# Side-chain recognition between a minibinder and a DUF6984 protein

The target is a DUF6984 domain-containing protein from Alistipes.

Target sequence: MLDEYKKNIRKPNPEELRLIKFLVQKASLNMSEGWERSLTVSCLNDGGMGSMKLYMSLPPKEIISTIFVSECSFKDSDGIDVLASLYLDQDHEICEVDIWKADFSPLIRISSDISL

Starting binder sequence: MSFAEEFKEALRETAEALIEKAEELKGMDLTEVILREFKQAFRQVAKEMGMSLDEAFEYVENDEMGQIVKEAFNEIYKEAEAKAKELLQ

Predicted structure:
Amino acid sequence: MLDEYKKNIRKPNPEELRLIKFLVQKASLNMSEGWERSLTVSCLNDGGMGSMKLYMSLPPKEIISTIFVSECSFKDSDGIDVLASLYLDQDHEICEVDIWKADFSPLIRISSDISL
Amino acid sequence: MSFAEEFKEALRETAEALIEKAEELKGMDLTEVILREFKQAFRQVAKEMGMSLDEAFEYVENDEMGQIVKEAFNEIYKEAEAKAKELLQ
């Protein structure tokens, strides 16, 4: 029985793309020029906190293992702290951004004021 | 014991450990450190109880659990900050 992650695959919105680019830069990843044009995402069921799978190519490949490479924090519009973490898959491609809001409430927005 | 009770206990243990190491946290982004440890505790409790993260998130979607986590965060932040200031004197 398959999860239907691919049903909700879409381009990241500008706020999501900004966060992903920040995490990639903070991890010092060696990305090809223009890599953002190939990027799609799907939302995870995390209660609306905004975690997402990342896909650099379609159809999505099976994820066997992941490794953490960078994280950042920001405050949501309601003042609650948020941690965003970037992961790579077994082929060293970006595959997930995990977003954790400290009180588990839905994320209102991704701040433009992200800590370096 | 329920997921919520296990997670609350894990947060308490995490808080005590971070406060004991407050000097080692000097110079670090305290918000990121505390959030990372809380996330790791959440994931570890889910793993120990044989739950997927999706299942575990369903247990914490009520306002009571969110308040417990927020209070734990604020307590650790205040105590770690105070201890760091004490050590600078």

Nothing here was measured: all structures and all effects on binding are computed predictions.

## Helix 4 and the basic side chains

The first candidate carries N74L, on helix 4 of the binder, where Asn74 makes no steady contact with the target. The mutation is predicted to be advantageous. Leu74 rests against target Ala102 and Asp103, and binder Lys70 and Phe73 pick up contacts nearby. A nonpolar side chain probably covers this target loop better than a small amide does. The candidate becomes the parent sequence, on which further mutations are made and against which they are judged.

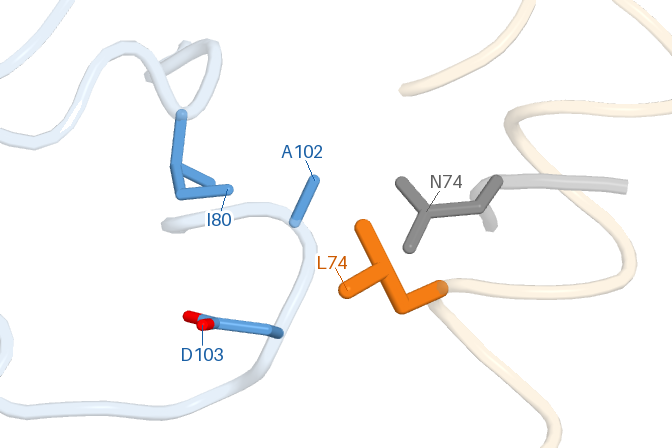
N74L beside target Ile80, Ala102 and Asp103, with the old side chain in gray, the new one in orange and target residues in blue. Each close-up shows one of several predicted models, with close polar atoms joined by dashes; the text goes by what most predictions agree on, which may be fewer bonds.

R43K+K70E alters two basic residues of the binder. Arg43, on helix 2, forms a salt bridge with target Asp98, and Lys70, on helix 4, lies against target Phe104. By the score, the pair is inferior to the parent sequence. Both new residues keep those contacts, but binder Phe73 loses target Trp100 and binder Leu74 loses target Ala102. Looser packing along helix 4 may be the cost, though neither mutation can be singled out.

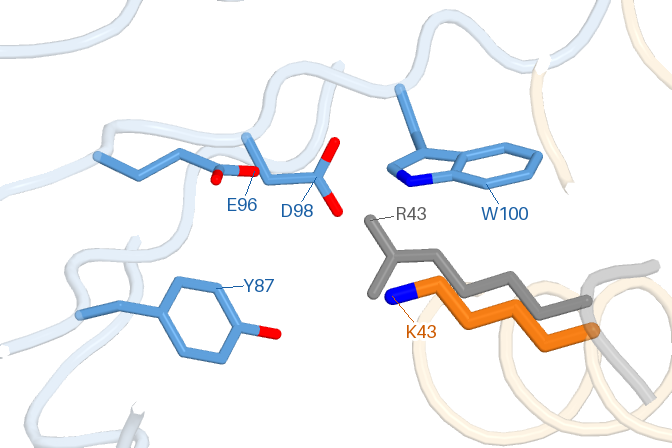
R43K with target Tyr87, Glu96, Asp98 and Trp100.

L74D+Y77E puts two carboxylates on helix 4. Binder Leu74 covers target Ala102 and Asp103, while binder Tyr77 touches Ala102 and hydrogen-bonds to target Asp81. The combination is predicted to be damaging. Neither new residue holds a steady contact, and the binder shifts on the target. Lost packing and repulsion from the target's aspartates are both plausible causes, and the parent sequence stays as it is.

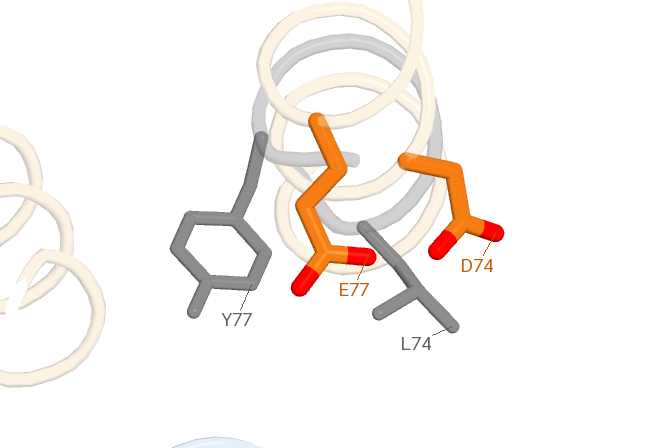
L74D+Y77E on the binder, with no target residue near enough to be drawn.

## Position 32 and the acidic surface

In E32H+F57N, both replaced residues have several partners. Binder Glu32, on helix 2, forms a salt bridge with target Lys26, hydrogen-bonds to the backbone of target Ser73 and touches target Cys72 and Leu83, but lies near the like charge of target Glu71. Binder Phe57, on helix 3, meets target Asp46, Met49, Trp100 and Phe104. This candidate is far inferior by the score. It cannot be placed reliably on the target, so there are no new contacts to interpret and no way to divide the loss between the mutations.

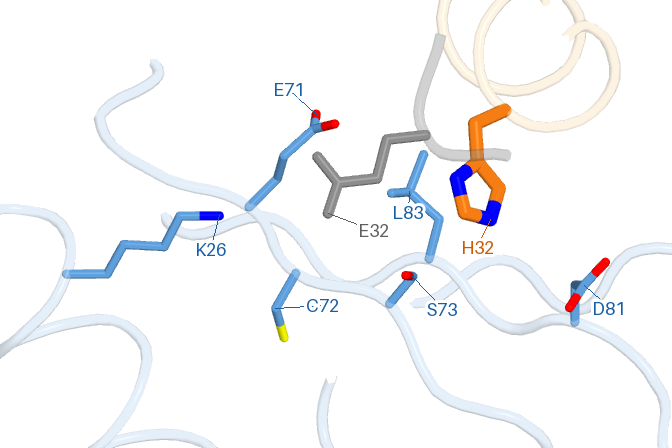
E32H with target Lys26, Glu71, Cys72, Ser73, Asp81 and Leu83.

E32A+E81L removes the same Glu32, with its salt bridge and hydrogen bond, along with binder Glu81, which sits on helix 4 near target Asp81. The pair is predicted to be strongly advantageous, and both mutations enter the parent sequence. Ala32 rests against target Glu71, Leu81 only grazes target Asp81, and binder Asp29 and Thr31 now reach target Ser73. Each mutation removes an acid that faced another acid, so relief of repulsion is the likely benefit, although their separate shares are unknown. A salt bridge can evidently be given up in a design that improves overall.

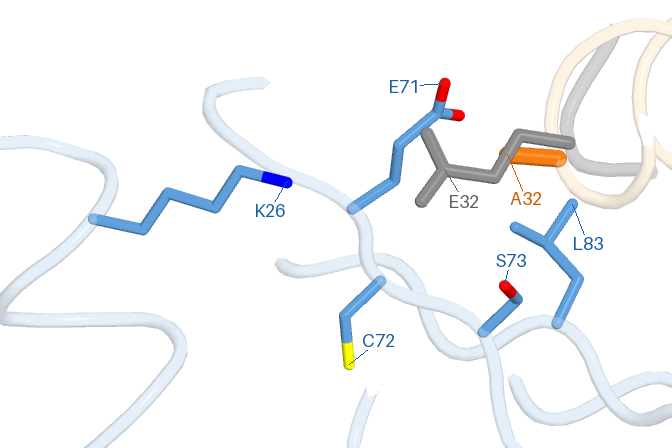
E32A with target Lys26, Glu71, Cys72, Ser73 and Leu83.

D29V changes a binder loop residue whose carboxylate hydrogen-bonds to target Ser73. The result is inferior by the score. Val29 touches target Leu116, but its side chain cannot make that bond, and binder Thr31 and Ala32 lose their contacts with target Ser73 and Glu71, respectively. The aspartate probably helps seat the start of helix 2, and it is retained.

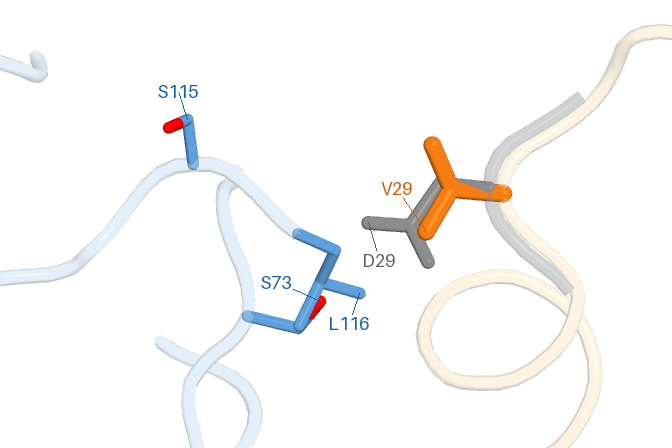
D29V near target Ser73, Ser115 and Leu116.

## Around target Trp100 and Ala102

F73Q exchanges an aromatic ring on helix 4 for an amide. Binder Phe73 lies against target Trp100, Ala102 and Phe104. The candidate is far superior by the score and becomes the parent sequence. Gln73 still touches Phe104, and it hydrogen-bonds to Trp100 and to the backbone of target Lys101 and Ala102. Elsewhere, binder Thr31 gains a hydrogen bond to target Asp81. Although the site is lined with hydrophobic side chains, it also presents polar groups, which glutamine appears to satisfy as a phenyl ring cannot.

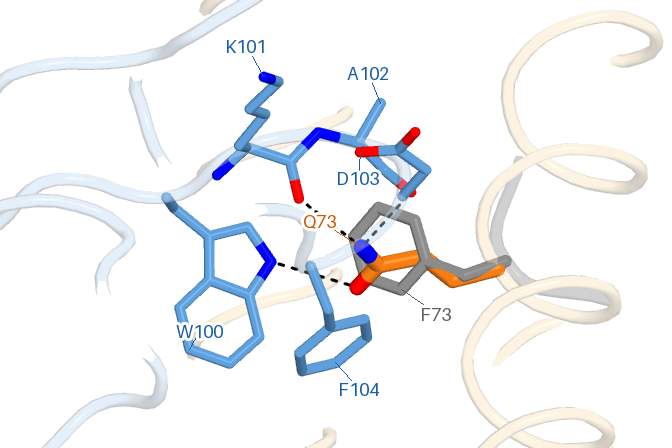
F73Q with the target segment from Trp100 to Phe104.

Q73Y replaces that glutamine, and its bonds to target Trp100 and the adjoining backbone, with a side chain that is both aromatic and polar. The change is predicted to be severely damaging. Tyr73 keeps a hydrogen bond to Trp100 and packs broadly along the target loop, but the backbone bonds disappear, as does the bond from binder Thr31 to target Asp81. Extra packing seems a poor substitute for a compact group that can pair with the backbone.

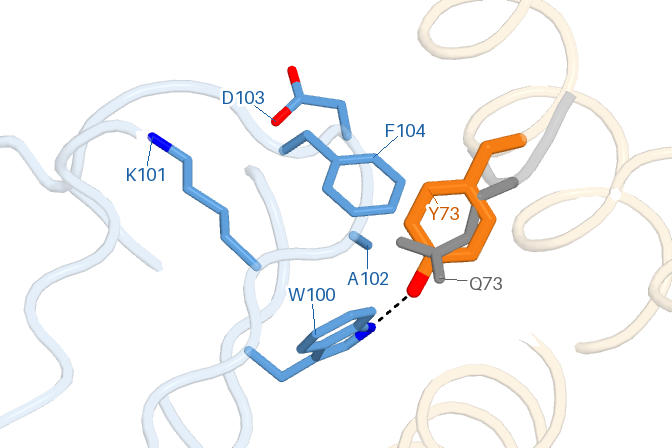
Q73Y with target Trp100, Lys101, Ala102, Asp103 and Phe104.

L35R introduces a positive charge on helix 2, where binder Leu35 sits among target Asp81, Val82, Leu83, Trp100 and Ala102. By the score it is far inferior, and no dependable model of the complex emerges. Despite the nearby aspartate, this patch is largely nonpolar, and it probably cannot accommodate a long, charged side chain.

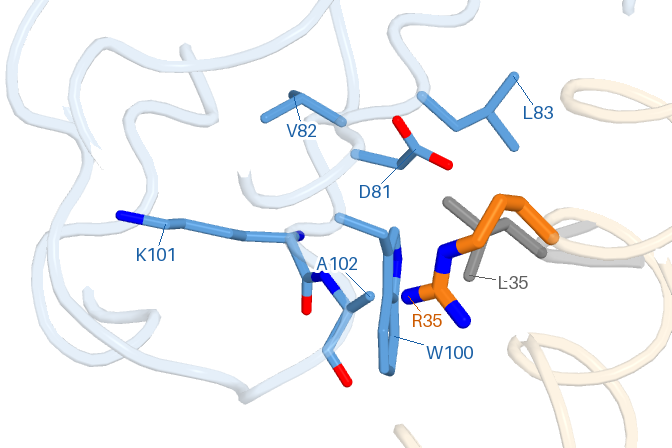
L35R with target Asp81, Val82, Leu83, Trp100, Lys101 and Ala102.

A32R+Q73Y pairs the tyrosine substitution at binder Gln73 with an arginine in place of binder Ala32, which in this parent sequence only brushes target Glu71, Ser73 and Leu83. Together they are predicted to be highly damaging. Arg32 lies along target Glu71, Cys72 and Leu83 and hydrogen-bonds to the backbone of target Ser115 and Leu116, but it also approaches the positive charge of target Lys26. Tyr73 again lacks the backbone bonds. Since Q73Y alone causes a large loss, all that can be said of the arginine is that it brings no rescue.

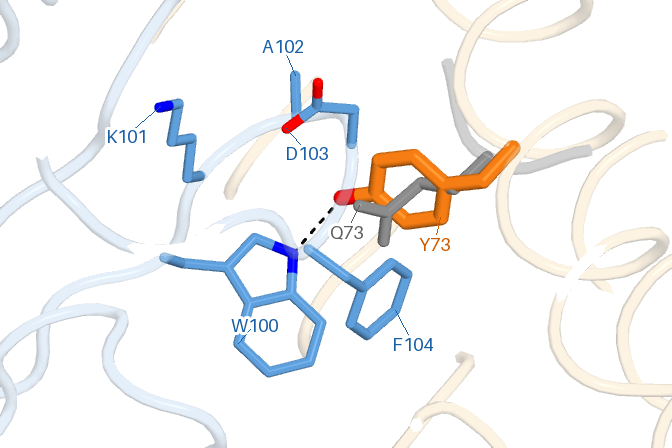
Q73Y, from the A32R+Q73Y candidate, with target Trp100 through Phe104.

## Contacts from target Asp98 to Phe104

R43Y removes the charge with which binder Arg43 forms its salt bridge to target Asp98. The mutation is predicted to be tolerated, with no clear gain, and is not carried forward. Tyr43 hydrogen-bonds to the same aspartate, which suggests that a neutral donor serves about as well as a charged one here.

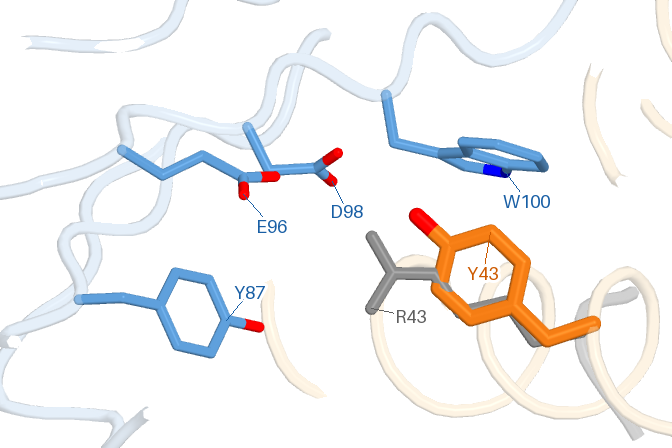
R43Y with target Tyr87, Glu96, Asp98 and Trp100.

V60A shortens a helix 3 residue that touches target Phe104. The candidate is level with the parent sequence by the score, so valine stays. Ala60 has no steady target contact, but several other binder residues, including Phe42 and Val69, also meet Phe104 and may make this contact dispensable.

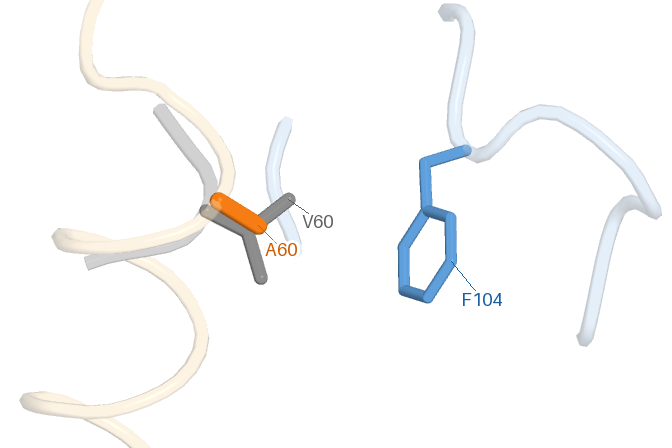
V60A beside target Phe104.

E61A+Q73K changes binder Glu61, which skims target Gly47 from helix 3, and binder Gln73, the hydrogen-bonding partner of target Trp100, Lys101 and Ala102. The score places this candidate far below the parent sequence. Ala61 makes no steady contact. Lys73 packs in the site and keeps the backbone bond to Lys101, but not the bonds to Trp100 and Ala102, and the backbone of binder Leu74 also loses its bond to Ala102. The incomplete network is the likelier cause, although Q73K is not tested alone.

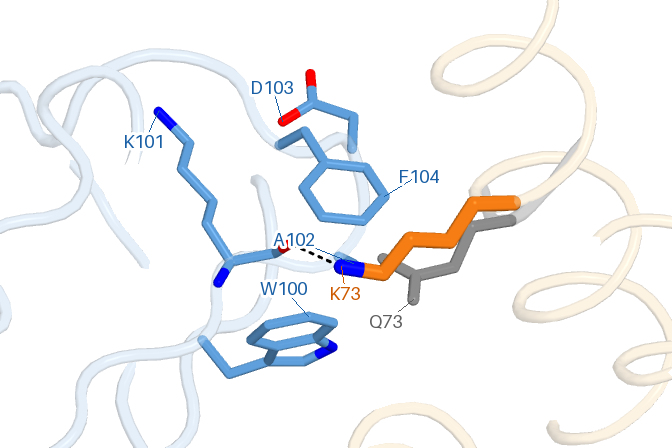
Q73K with target Trp100, Lys101, Ala102, Asp103 and Phe104.

## The strands bearing target Glu71 and Asp81

R36K+Y77F makes two conservative exchanges. Binder Arg36, on helix 2, pairs with target Glu71, and binder Tyr77 hydrogen-bonds to target Asp81 while covering it and target Ala102. The pair is predicted to be tolerated and is not adopted. Lys36 preserves the salt bridge and Phe77 the packing, while Asp81 loses its hydrogen bonds from both Tyr77 and binder Thr31. Those bonds appear to contribute little.

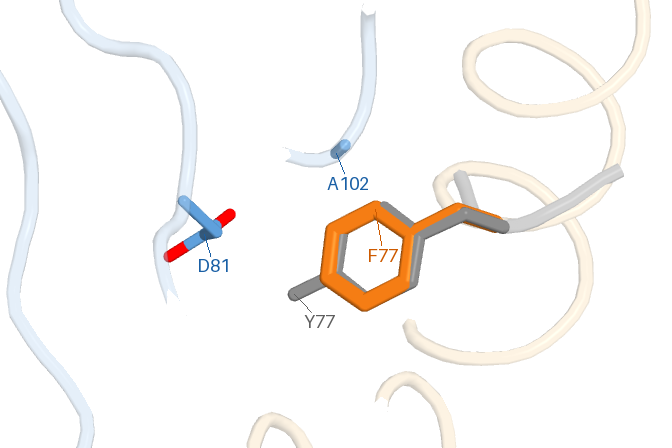
Y77F with target Asp81 and Ala102.

R36K on its own changes only the binder's partner for target Glu71. It is neither superior nor inferior by the score, and the parent sequence keeps arginine. The salt bridge persists with lysine, which makes it unlikely that a gain here masks a loss from Y77F in the preceding pair.

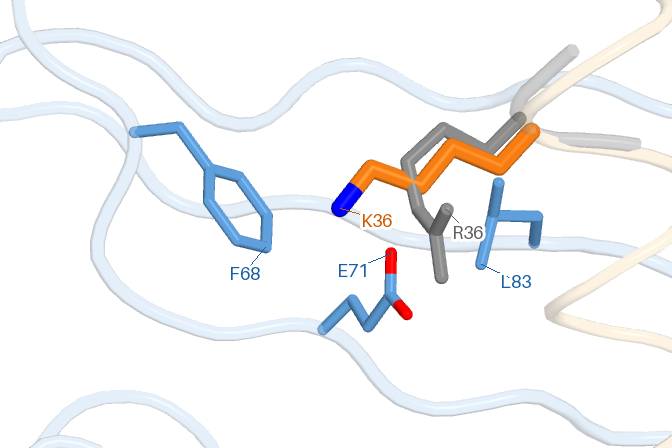
R36K with target Phe68, Glu71 and Leu83.

T31Y+R36F places two aromatic rings on helix 2. Binder Thr31 touches target Ser73 and hydrogen-bonds to target Asp81, and binder Arg36 bridges to target Glu71. These mutations are predicted to be tolerated, leaving the parent sequence unchanged. Tyr31 leans on Asp81, and Phe36 finds target Phe68 and Leu83. New packing may offset the lost polar contacts, or those contacts may be worth little to begin with.

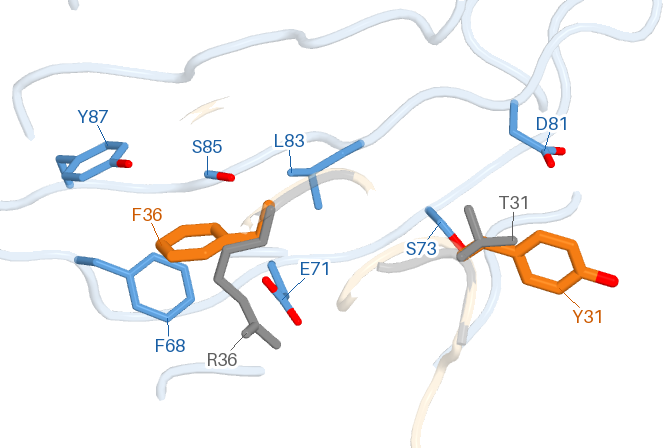
T31Y+R36F with target Phe68, Glu71, Ser73, Asp81, Leu83, Ser85 and Tyr87.

## The loops bearing target Asp46 and Asp103

F57H puts a smaller, more polar ring where binder Phe57 meets target Asp46, Met49 and Trp100. The score is essentially unchanged, and phenylalanine is kept. His57 loses Met49 but still lies against Asp46 and Trp100, so either ring seems adequate for this surface.

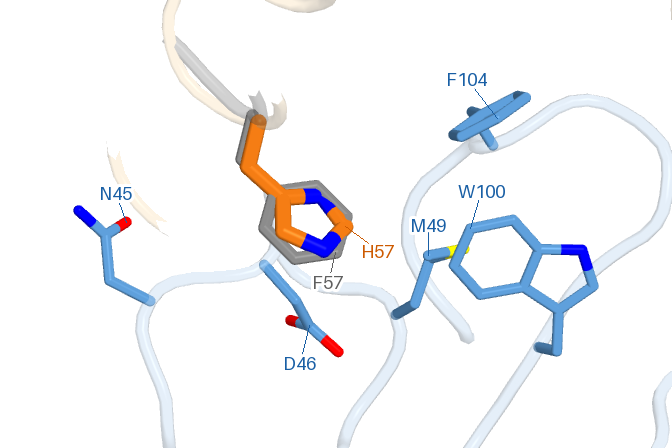
F57H with target Asn45, Asp46, Met49, Trp100 and Phe104.

K70E reverses the charge of binder Lys70, which now runs alongside target Asp103 and Phe104. The reversal is predicted to be tolerated, without displacing the parent sequence. Glu70 touches the same residues, suggesting that the aliphatic stem matters more than the charged tip. The earlier loss with R43K+K70E may therefore reflect Lys43 or the combination, but the parent sequence has changed in between.

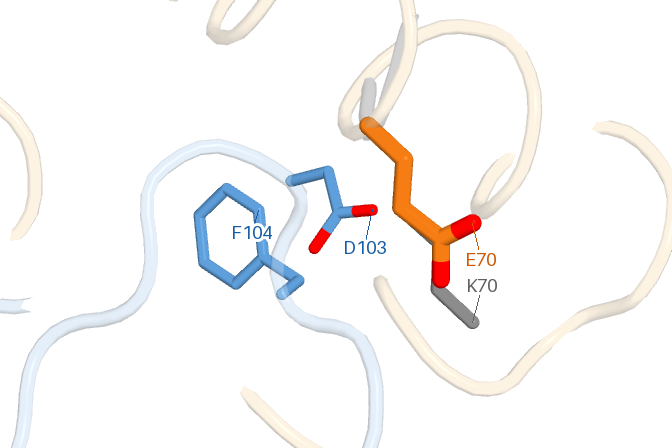
K70E beside target Asp103 and Phe104.

## The interface as a whole

The best candidate carries N74L+E32A+E81L+F73Q. It is far superior to the starting binder by the score, and its interface is predicted with confidence.

Final binder sequence: MSFAEEFKEALRETAEALIEKAEELKGMDLTAVILREFKQAFRQVAKEMGMSLDEAFEYVENDEMGQIVKEAQLEIYKEALAKAKELLQ

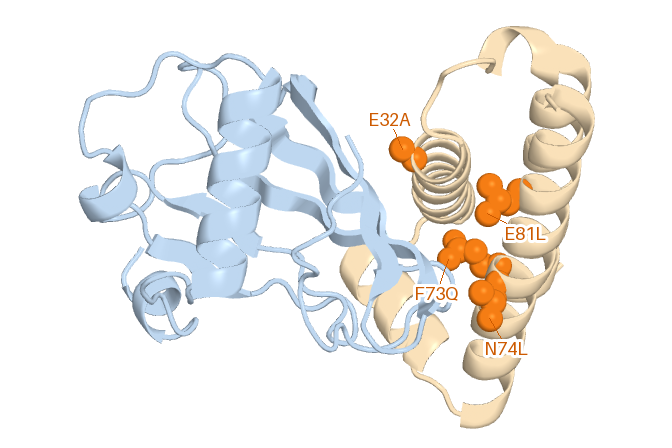
The final complex, with the target in pale blue, the binder in pale orange and the side chains that differ from the start as orange spheres.

The predictions favor a binder whose helices 2 and 4 cover the target from Asp81 to Leu83 and from Trp100 to Phe104. On the binder, the clearest preferences are leucine at 35 and 74 for nonpolar packing, glutamine at 73 for hydrogen bonds to target Trp100 and the neighboring backbone, and aspartate at 29 as a partner for target Ser73. Uncharged residues at binder positions 32 and 81 are favored as a pair. Binder Lys39, which bridges to target Asp98, and binder Phe42, against target Trp100 and Phe104, also sit in the modelled interface but are never varied.

Binder positions 31, 36, 43, 57, 60, 70 and 77 each accept at least one substitution with little predicted effect. The predictions argue against arginine at 35, valine at 29, an aromatic ring or probably lysine at 73, and paired acids at 32 and 81 or at 74 and 77, where they would face the target's own carboxylates.